Nanobody variants against the Fructilactobacillus lindneri copper homeostasis protein cutC homolog

Target sequence: MSFIEPLIDCFSALPSAAGTTKMRVAIANNKMTPSRGLIAEATKYVHEKQKSLDVWINANQDTSVFNDSEIKIMEDDLFQCQELGVDGVLIGATTKDHQIDKEAMQILIGASAGMEIFFTSF

Starting nanobody (VHH), numbered sequentially along the chain: QVQLVETGGGLVQAGGSLRLSCATSGFDFDDYLLGWYRQAPGKERELVASIFSGDTTNYADSVKGRFTISRDNAKNTISLEMNSLKPDDTAVYYCNIRSVTDPGKRNWGQGTQVTVSS

All structures, and all verdicts on whether a replacement strengthened, weakened or preserved binding, were computed rather than measured.

1. D30W appeared, in the prediction, to impair binding severely relative to the starting design. Binder D30, in CDR1, had formed a salt bridge with target K102, and with tryptophan there the nanobody could not be placed reliably. A bulky, uncharged ring was probably a poor neighbour for the lysine. The starting design remained the incumbent.

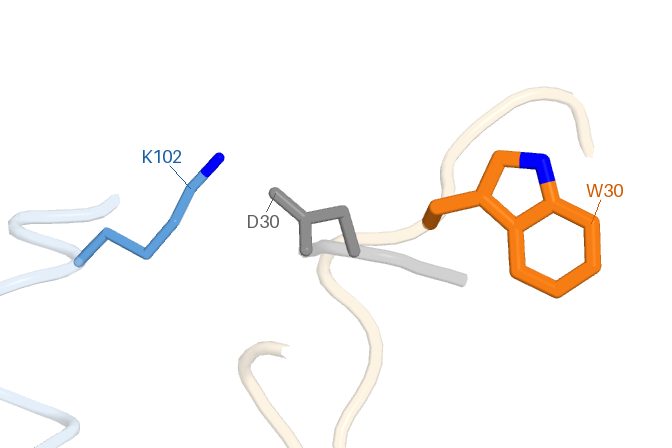
D30W laid onto the earlier pose, with the old side chain in gray, the new one in orange and target K102 in blue. The close-ups each come from a single predicted structure, whose polar contacts are dashed; the text goes by what most predictions agree on, which may be fewer bonds.

2. The combined D31L, V100P and T101R change was predicted to hurt binding badly. In the incumbent, CDR1 residue D31 paired with target K102, while in CDR3, V100 lay against target I100, M105 and F119, and T101 against target I100. The variant gave no dependable complex. Loss of the acid, a proline-constrained backbone or a new charge near hydrophobic residues could each have been responsible.

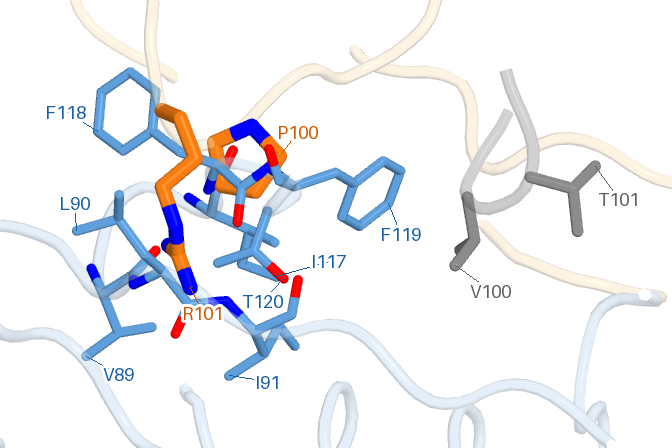
V100P and T101R laid onto the earlier pose, with target V89, L90, I91 and I117 through T120.

3. According to the structural model, S53N decreased binding. Binder S53, in CDR2, had rested against target K102 and hydrogen-bonded to target Q106 through both backbone and side chain. Asparagine touched both residues but made neither bond. A new hydrogen bond from binder D55 to target Q106 apparently did not make up the difference.

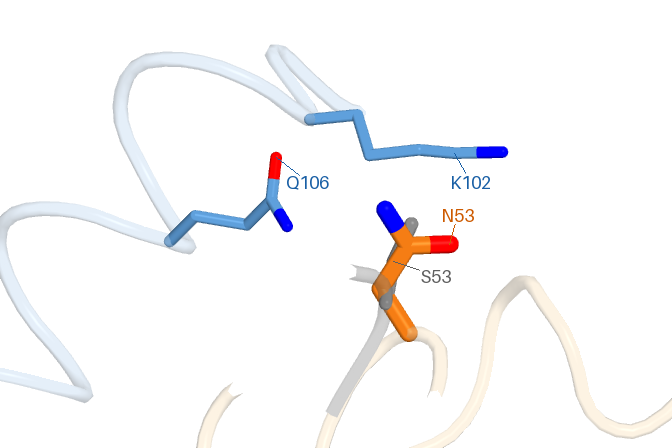
S53N beside target K102 and Q106.

4. As for L33H, the binder ended up with far weaker predicted binding. The CDR1 leucine had sat on a hydrophobic patch formed by target I109, I117 and F119, and the histidine variant had no trustworthy placement. A polar ring was presumably ill suited to side chains that offered it no good hydrogen-bond partner.

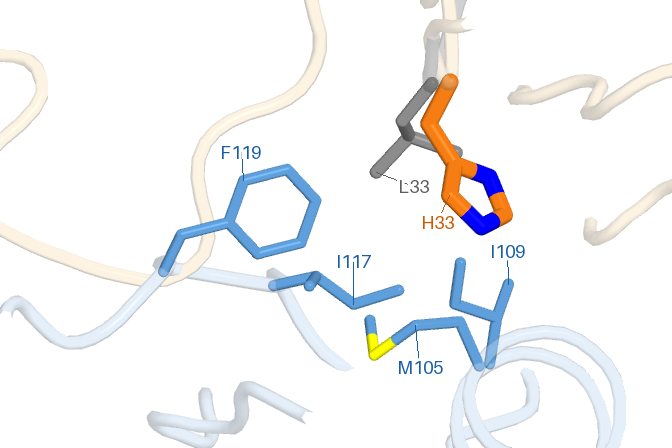
L33H overlaid on the earlier pose, with target M105, I109, I117 and F119.

5. In comparison to the incumbent, the binder carrying P103Q showed a loss of predicted affinity. Binder P103, in CDR3, had contacted target F119, and glutamine reached target S121 as well. However, framework residue Y37 lost its hydrogen bond and packing with target E116. The local gain may have been outweighed by that more distant loss.

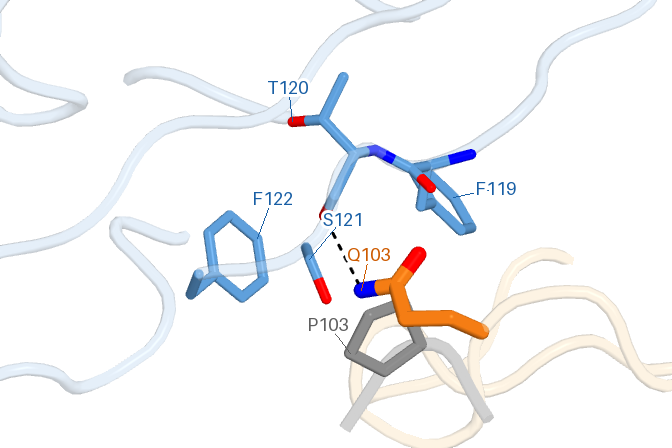
P103Q with target F119, T120, S121 and F122.

6. As a result of S53R, much of the computed affinity was lost. The serine had hydrogen-bonded to target Q106 right beside target K102, so arginine plausibly brought a long, positive side chain close to another positive charge. The variant's pose was too uncertain to confirm this.

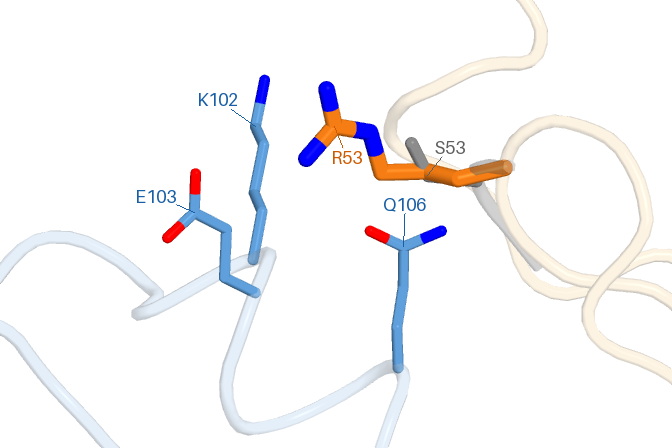
S53R with target K102, E103 and Q106.

7. R98Q, P103I and K105M, all in CDR3, together appeared to improve modelled binding. Binder Q98 kept the arginine's packing on target F119 and its hydrogen bond to the target I117 backbone, and added a bond to the F119 backbone. Binder I103 covered target T120 and S121 in addition to F119, whereas position 105 made no persistent contact before or after. Elsewhere, binder R106 met target F118, and binder D30 exchanged its salt bridge to target K102 for a backbone hydrogen bond. Fuller engagement of the target strand was a likely explanation, though no single replacement could be credited. This variant became the incumbent.

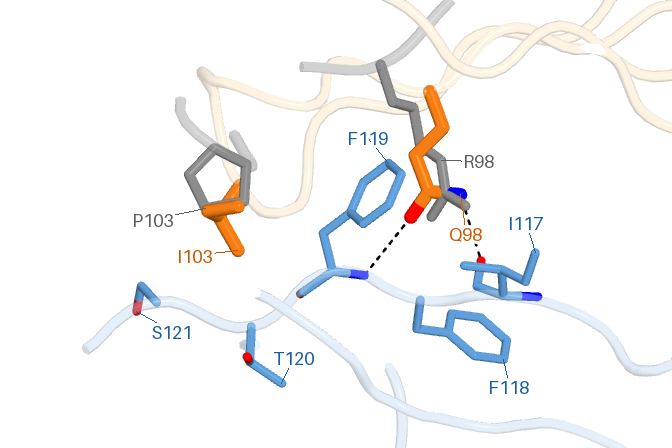
R98Q and P103I with target I117, F118, F119, T120 and S121.

8. The T56E change was predicted to hurt binding greatly. Binder T56, in CDR2, had leaned on target I109, and no reliable arrangement emerged with glutamate. Holding a carboxylate against this hydrophobic helix residue would probably have stripped away its water without supplying a compensating charge.

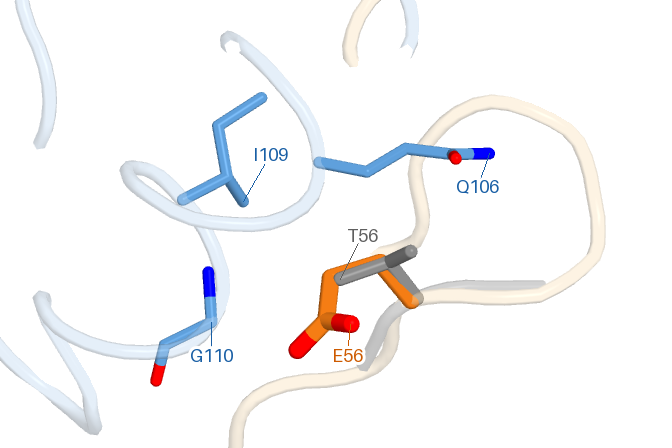
T56E near target Q106, I109 and G110.

9. According to the structural model, T56V increased binding. Valine kept the contact with target I109 and added one with target Q106. It resembles threonine in shape, with a methyl in place of the hydroxyl, so this result and that of T56E suggested a preference for a small nonpolar group. The gain came even though binder Q98 lost its bond to the target F119 backbone and binder R106 left target F118. T56V was carried forward in the new incumbent.

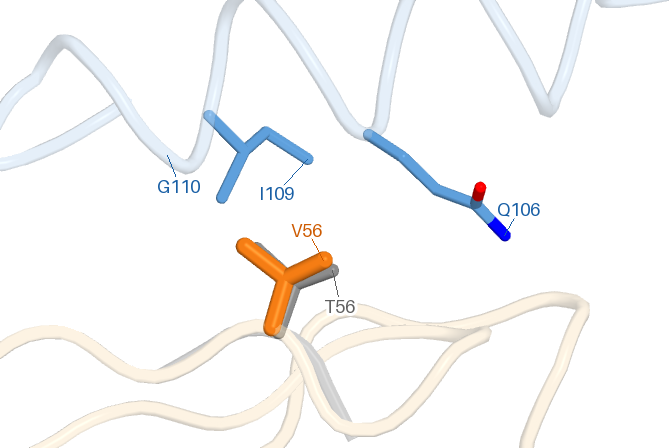
T56V near target Q106, I109 and G110.

10. As for S53N, Y59F and I103V, the binder ended up binding worse in the prediction. Binder N53 only grazed target Q106, where serine had hydrogen-bonded. CDR2 position 59 stayed at the fringe, near target G114, and binder V103 retained the contacts with target F119, T120 and S121. Target M105 lost binder F52 but gained binder V100, and binder R106 returned to target F118. The result agreed with that of S53N alone, although the other replacements may have contributed.

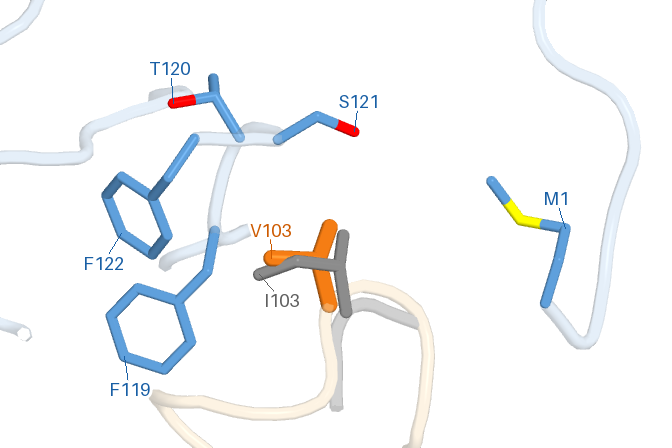
I103V with target M1, F119, T120, S121 and F122.

11. Compared with the incumbent, the binder carrying S99D showed lower computed affinity. This CDR3 position only brushed target F119 as either serine or aspartate. Binder Y37 gained a hydrogen bond to target E116, and binder R106 engaged the target I117 backbone and F118, while binder N58 lost its packing on target A113. These shifts did not explain the decline.

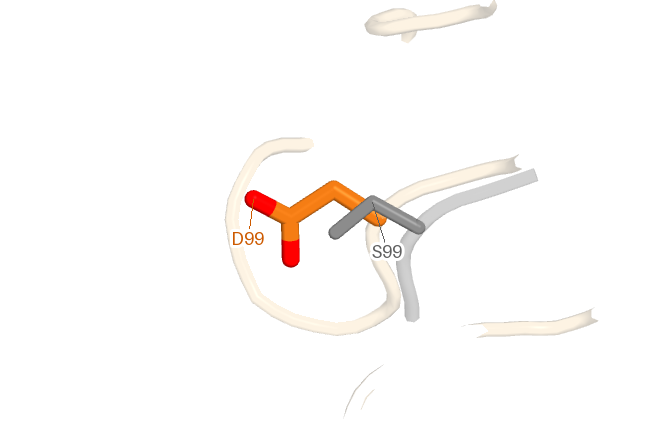
S99D, with no target residue close enough to be drawn.

12. As a result of L33F, N58T and Q98N, predicted affinity fell sharply, and no credible complex was obtained. Binder L33 had packed against target I117 and F119. Binder N58, in CDR2, had hydrogen-bonded to the target backbone at I109 and A113, and binder Q98 had done so at I117. Shorter side chains might have failed to reach those backbone groups, and phenylalanine might have crowded the patch, but the effects were not separable.

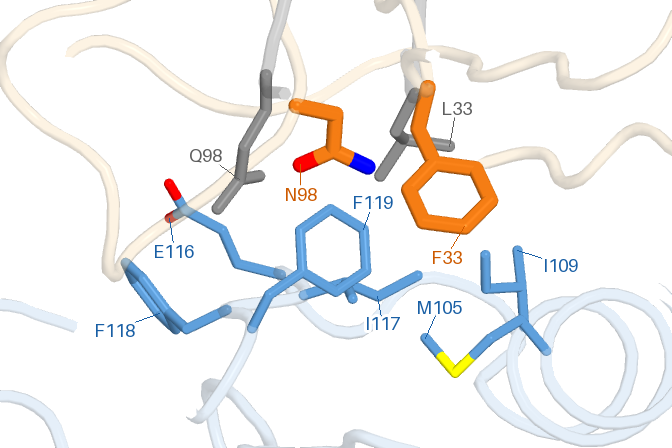
L33F and Q98N laid onto the earlier pose, with target M105, I109 and E116 through F119.

13. N58I appeared to impair modelled binding severely, leaving the nanobody's position unresolved. Isoleucine has no side-chain donor or acceptor to replace the amide that had bonded to the backbone of target I109 and A113. Backbone groups where a helix gives way to a loop often need polar partners, which may explain why a hydrophobic residue fared badly here.

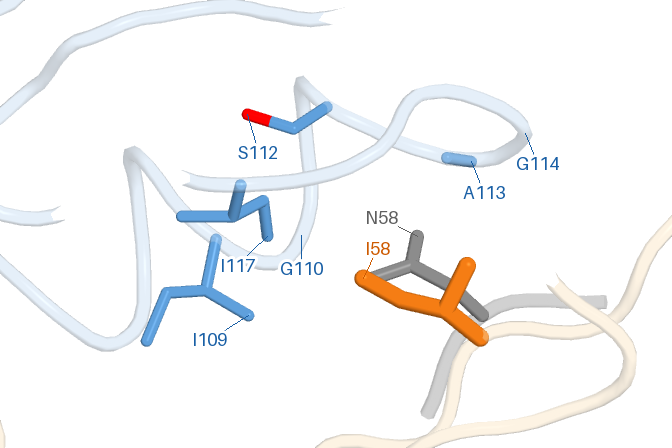
N58I with target I109, G110, S112, A113, G114 and I117.

14. The L33W change hurt predicted binding by a wide margin. Leucine had fitted against target I117 and F119, whereas tryptophan yielded no convincing pose. Histidine alone and phenylalanine in combination had fared similarly, so the site seemed to require a moderately sized aliphatic shape as well as hydrophobicity.

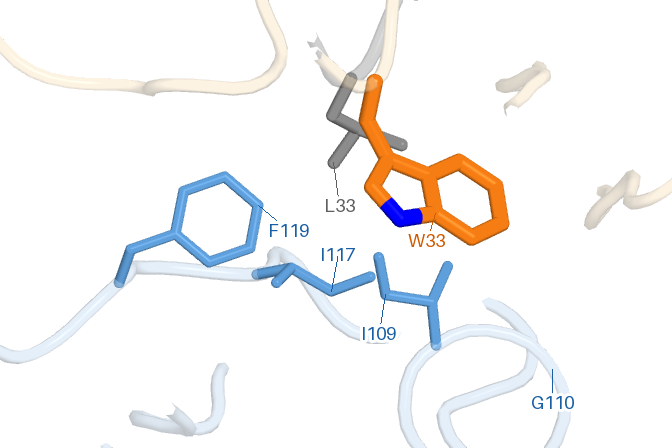
L33W overlaid on the earlier pose, with target I109, G110, I117 and F119.

15. According to the structural model, S50N increased binding. Binder S50, in CDR2, had made no lasting contact, and asparagine only just reached target I117. The clearer changes lay elsewhere. Binder Y37 gained a hydrogen bond to target E116, and binder N58 traded its bond to the target I109 backbone and packing on A113 for a bond to the target G114 backbone and packing on S112. The benefit may therefore have been indirect, through a resettling of other side chains. This variant became the incumbent.

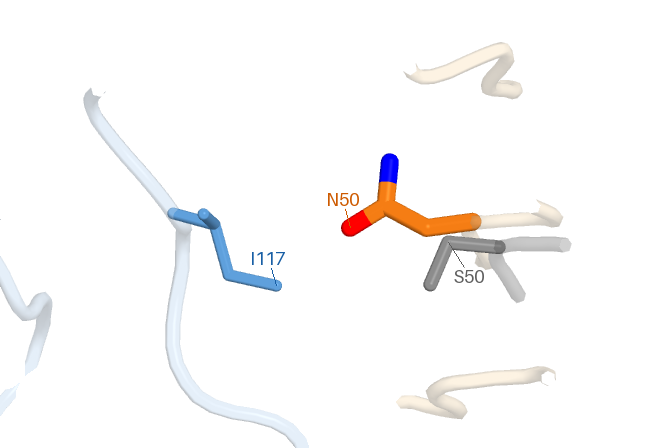
S50N beside target I117.

16. As for G54T, Y59F and G104F, the binder ended up with much poorer computed binding. Binder positions 54 (CDR2) and 104 (CDR3) lost their faint contacts with target Q106 and with target M1 and S2, respectively, while binder F59 still skimmed target G114. The backbone hydrogen bonds from binder D30 to target K102 and from binder S53 to target Q106 disappeared, as did the packing of binder L33 on target I109. New packing by binder E44, F52 and N58 did not compensate. Glycine permits turns that threonine disfavors, so a distorted CDR2 was one possibility, but G54T was not tested alone.

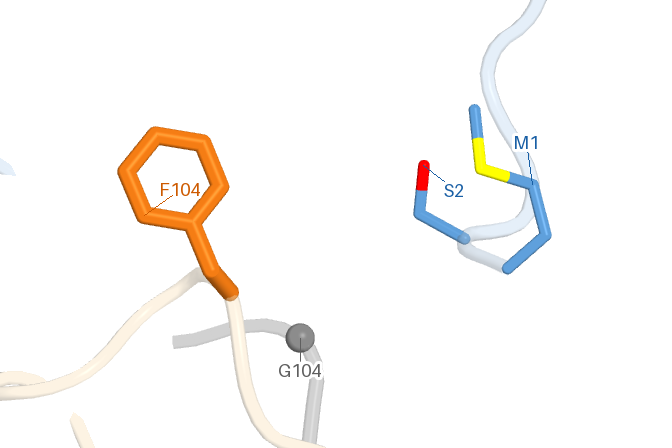
G104F with target M1 and S2.

17. In comparison to the incumbent, the binder carrying G104K showed essentially no change in predicted affinity. Glycine had lightly touched target M1 and S2, and lysine found no stable partner. Binder F52, V100 and R106 gained packing on target I100, M105 and F118, respectively, while binder Y37 lost its bond to target E116 and binder I103 left target M1. These changes may have cancelled out, and the incumbent was retained.

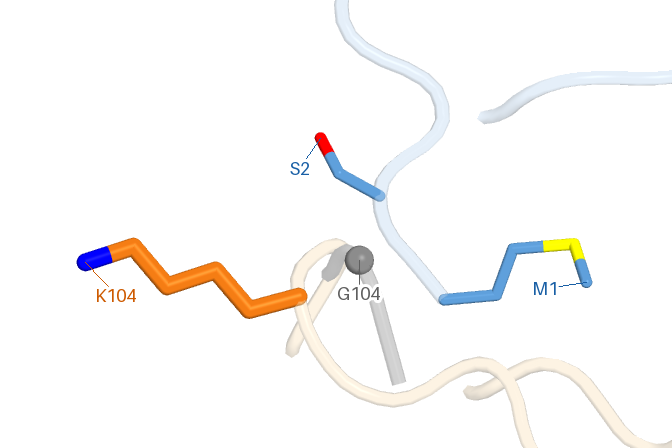
G104K with target M1 and S2.

18. As a result of S53L, T101L and I103T, modelled affinity was neither appreciably gained nor lost. Binder L53 gave up the side-chain hydrogen bond to target Q106 but, unlike asparagine, kept the backbone one, and it packed against target K102 and Q106. Binder L101 settled on target Q99 and I100, where threonine had made little contact, whereas binder T103 held target F119 and T120 but lost M1 and S121. Among other shifts, binder D31 and L47 gained packing, and binder D30 and Y37 lost hydrogen bonds. Gains and losses seemed to balance, and the incumbent stayed.

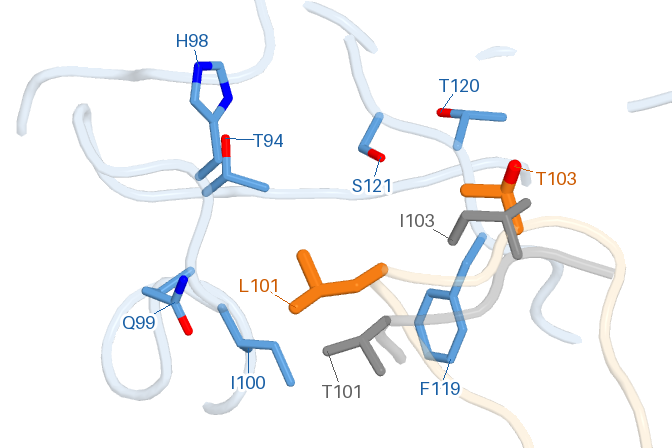
I103T and T101L with target T94, H98, Q99, I100, F119, T120 and S121.

The best design overall was variant 15, which carried S50N, T56V, R98Q, P103I and K105M. It was predicted to bind far better than the starting nanobody, and its interface was modelled with confidence.

Final sequence: QVQLVETGGGLVQAGGSLRLSCATSGFDFDDYLLGWYRQAPGKERELVANIFSGDVTNYADSVKGRFTISRDNAKNTISLEMNSLKPDDTAVYYCNIQSVTDIGMRNWGQGTQVTVSS

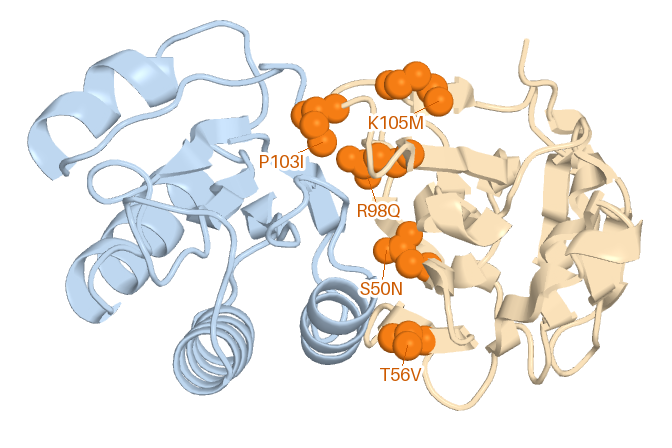
The whole final complex, with the target in pale blue, the binder in pale orange and the side chains that differ from the start as orange spheres.

Taken together, the predictions favored a binder that covered the target's hydrophobic helix and strand surface with well-fitted nonpolar side chains. Binder L33 lay on target I109, I117 and F119, binder F52 on target M105, Q106 and I109, and binder V100 on target I100 and F119. At binder position 56, beside target I109, valine was preferred to threonine and strongly preferred to glutamate. Binder I103 extended the cover to target T120 and S121, although its benefit was seen only in combination.

Around that surface, the predictions favored neutral amides able to bond to the target backbone. In the final model, binder N58 bonded to target A113, G114 and M115, and binder Q98 to target I117 and F119, while binder N50 seemed to help indirectly. Target K102 took a salt bridge from binder D31 and a backbone hydrogen bond from binder D30, and target E116 was met by binder Y37 and R106. Target Q106 was well served by serine at binder position 53, though leucine was tolerated in a combination that preserved the backbone bond.

The predictions argued against rings at binder position 33, tryptophan at 30, asparagine or arginine at 53, acids at 56 or 99, isoleucine at 58 and glutamine at 103. Added contacts did not by themselves bring better predicted binding, particularly when existing hydrogen bonds were lost in exchange.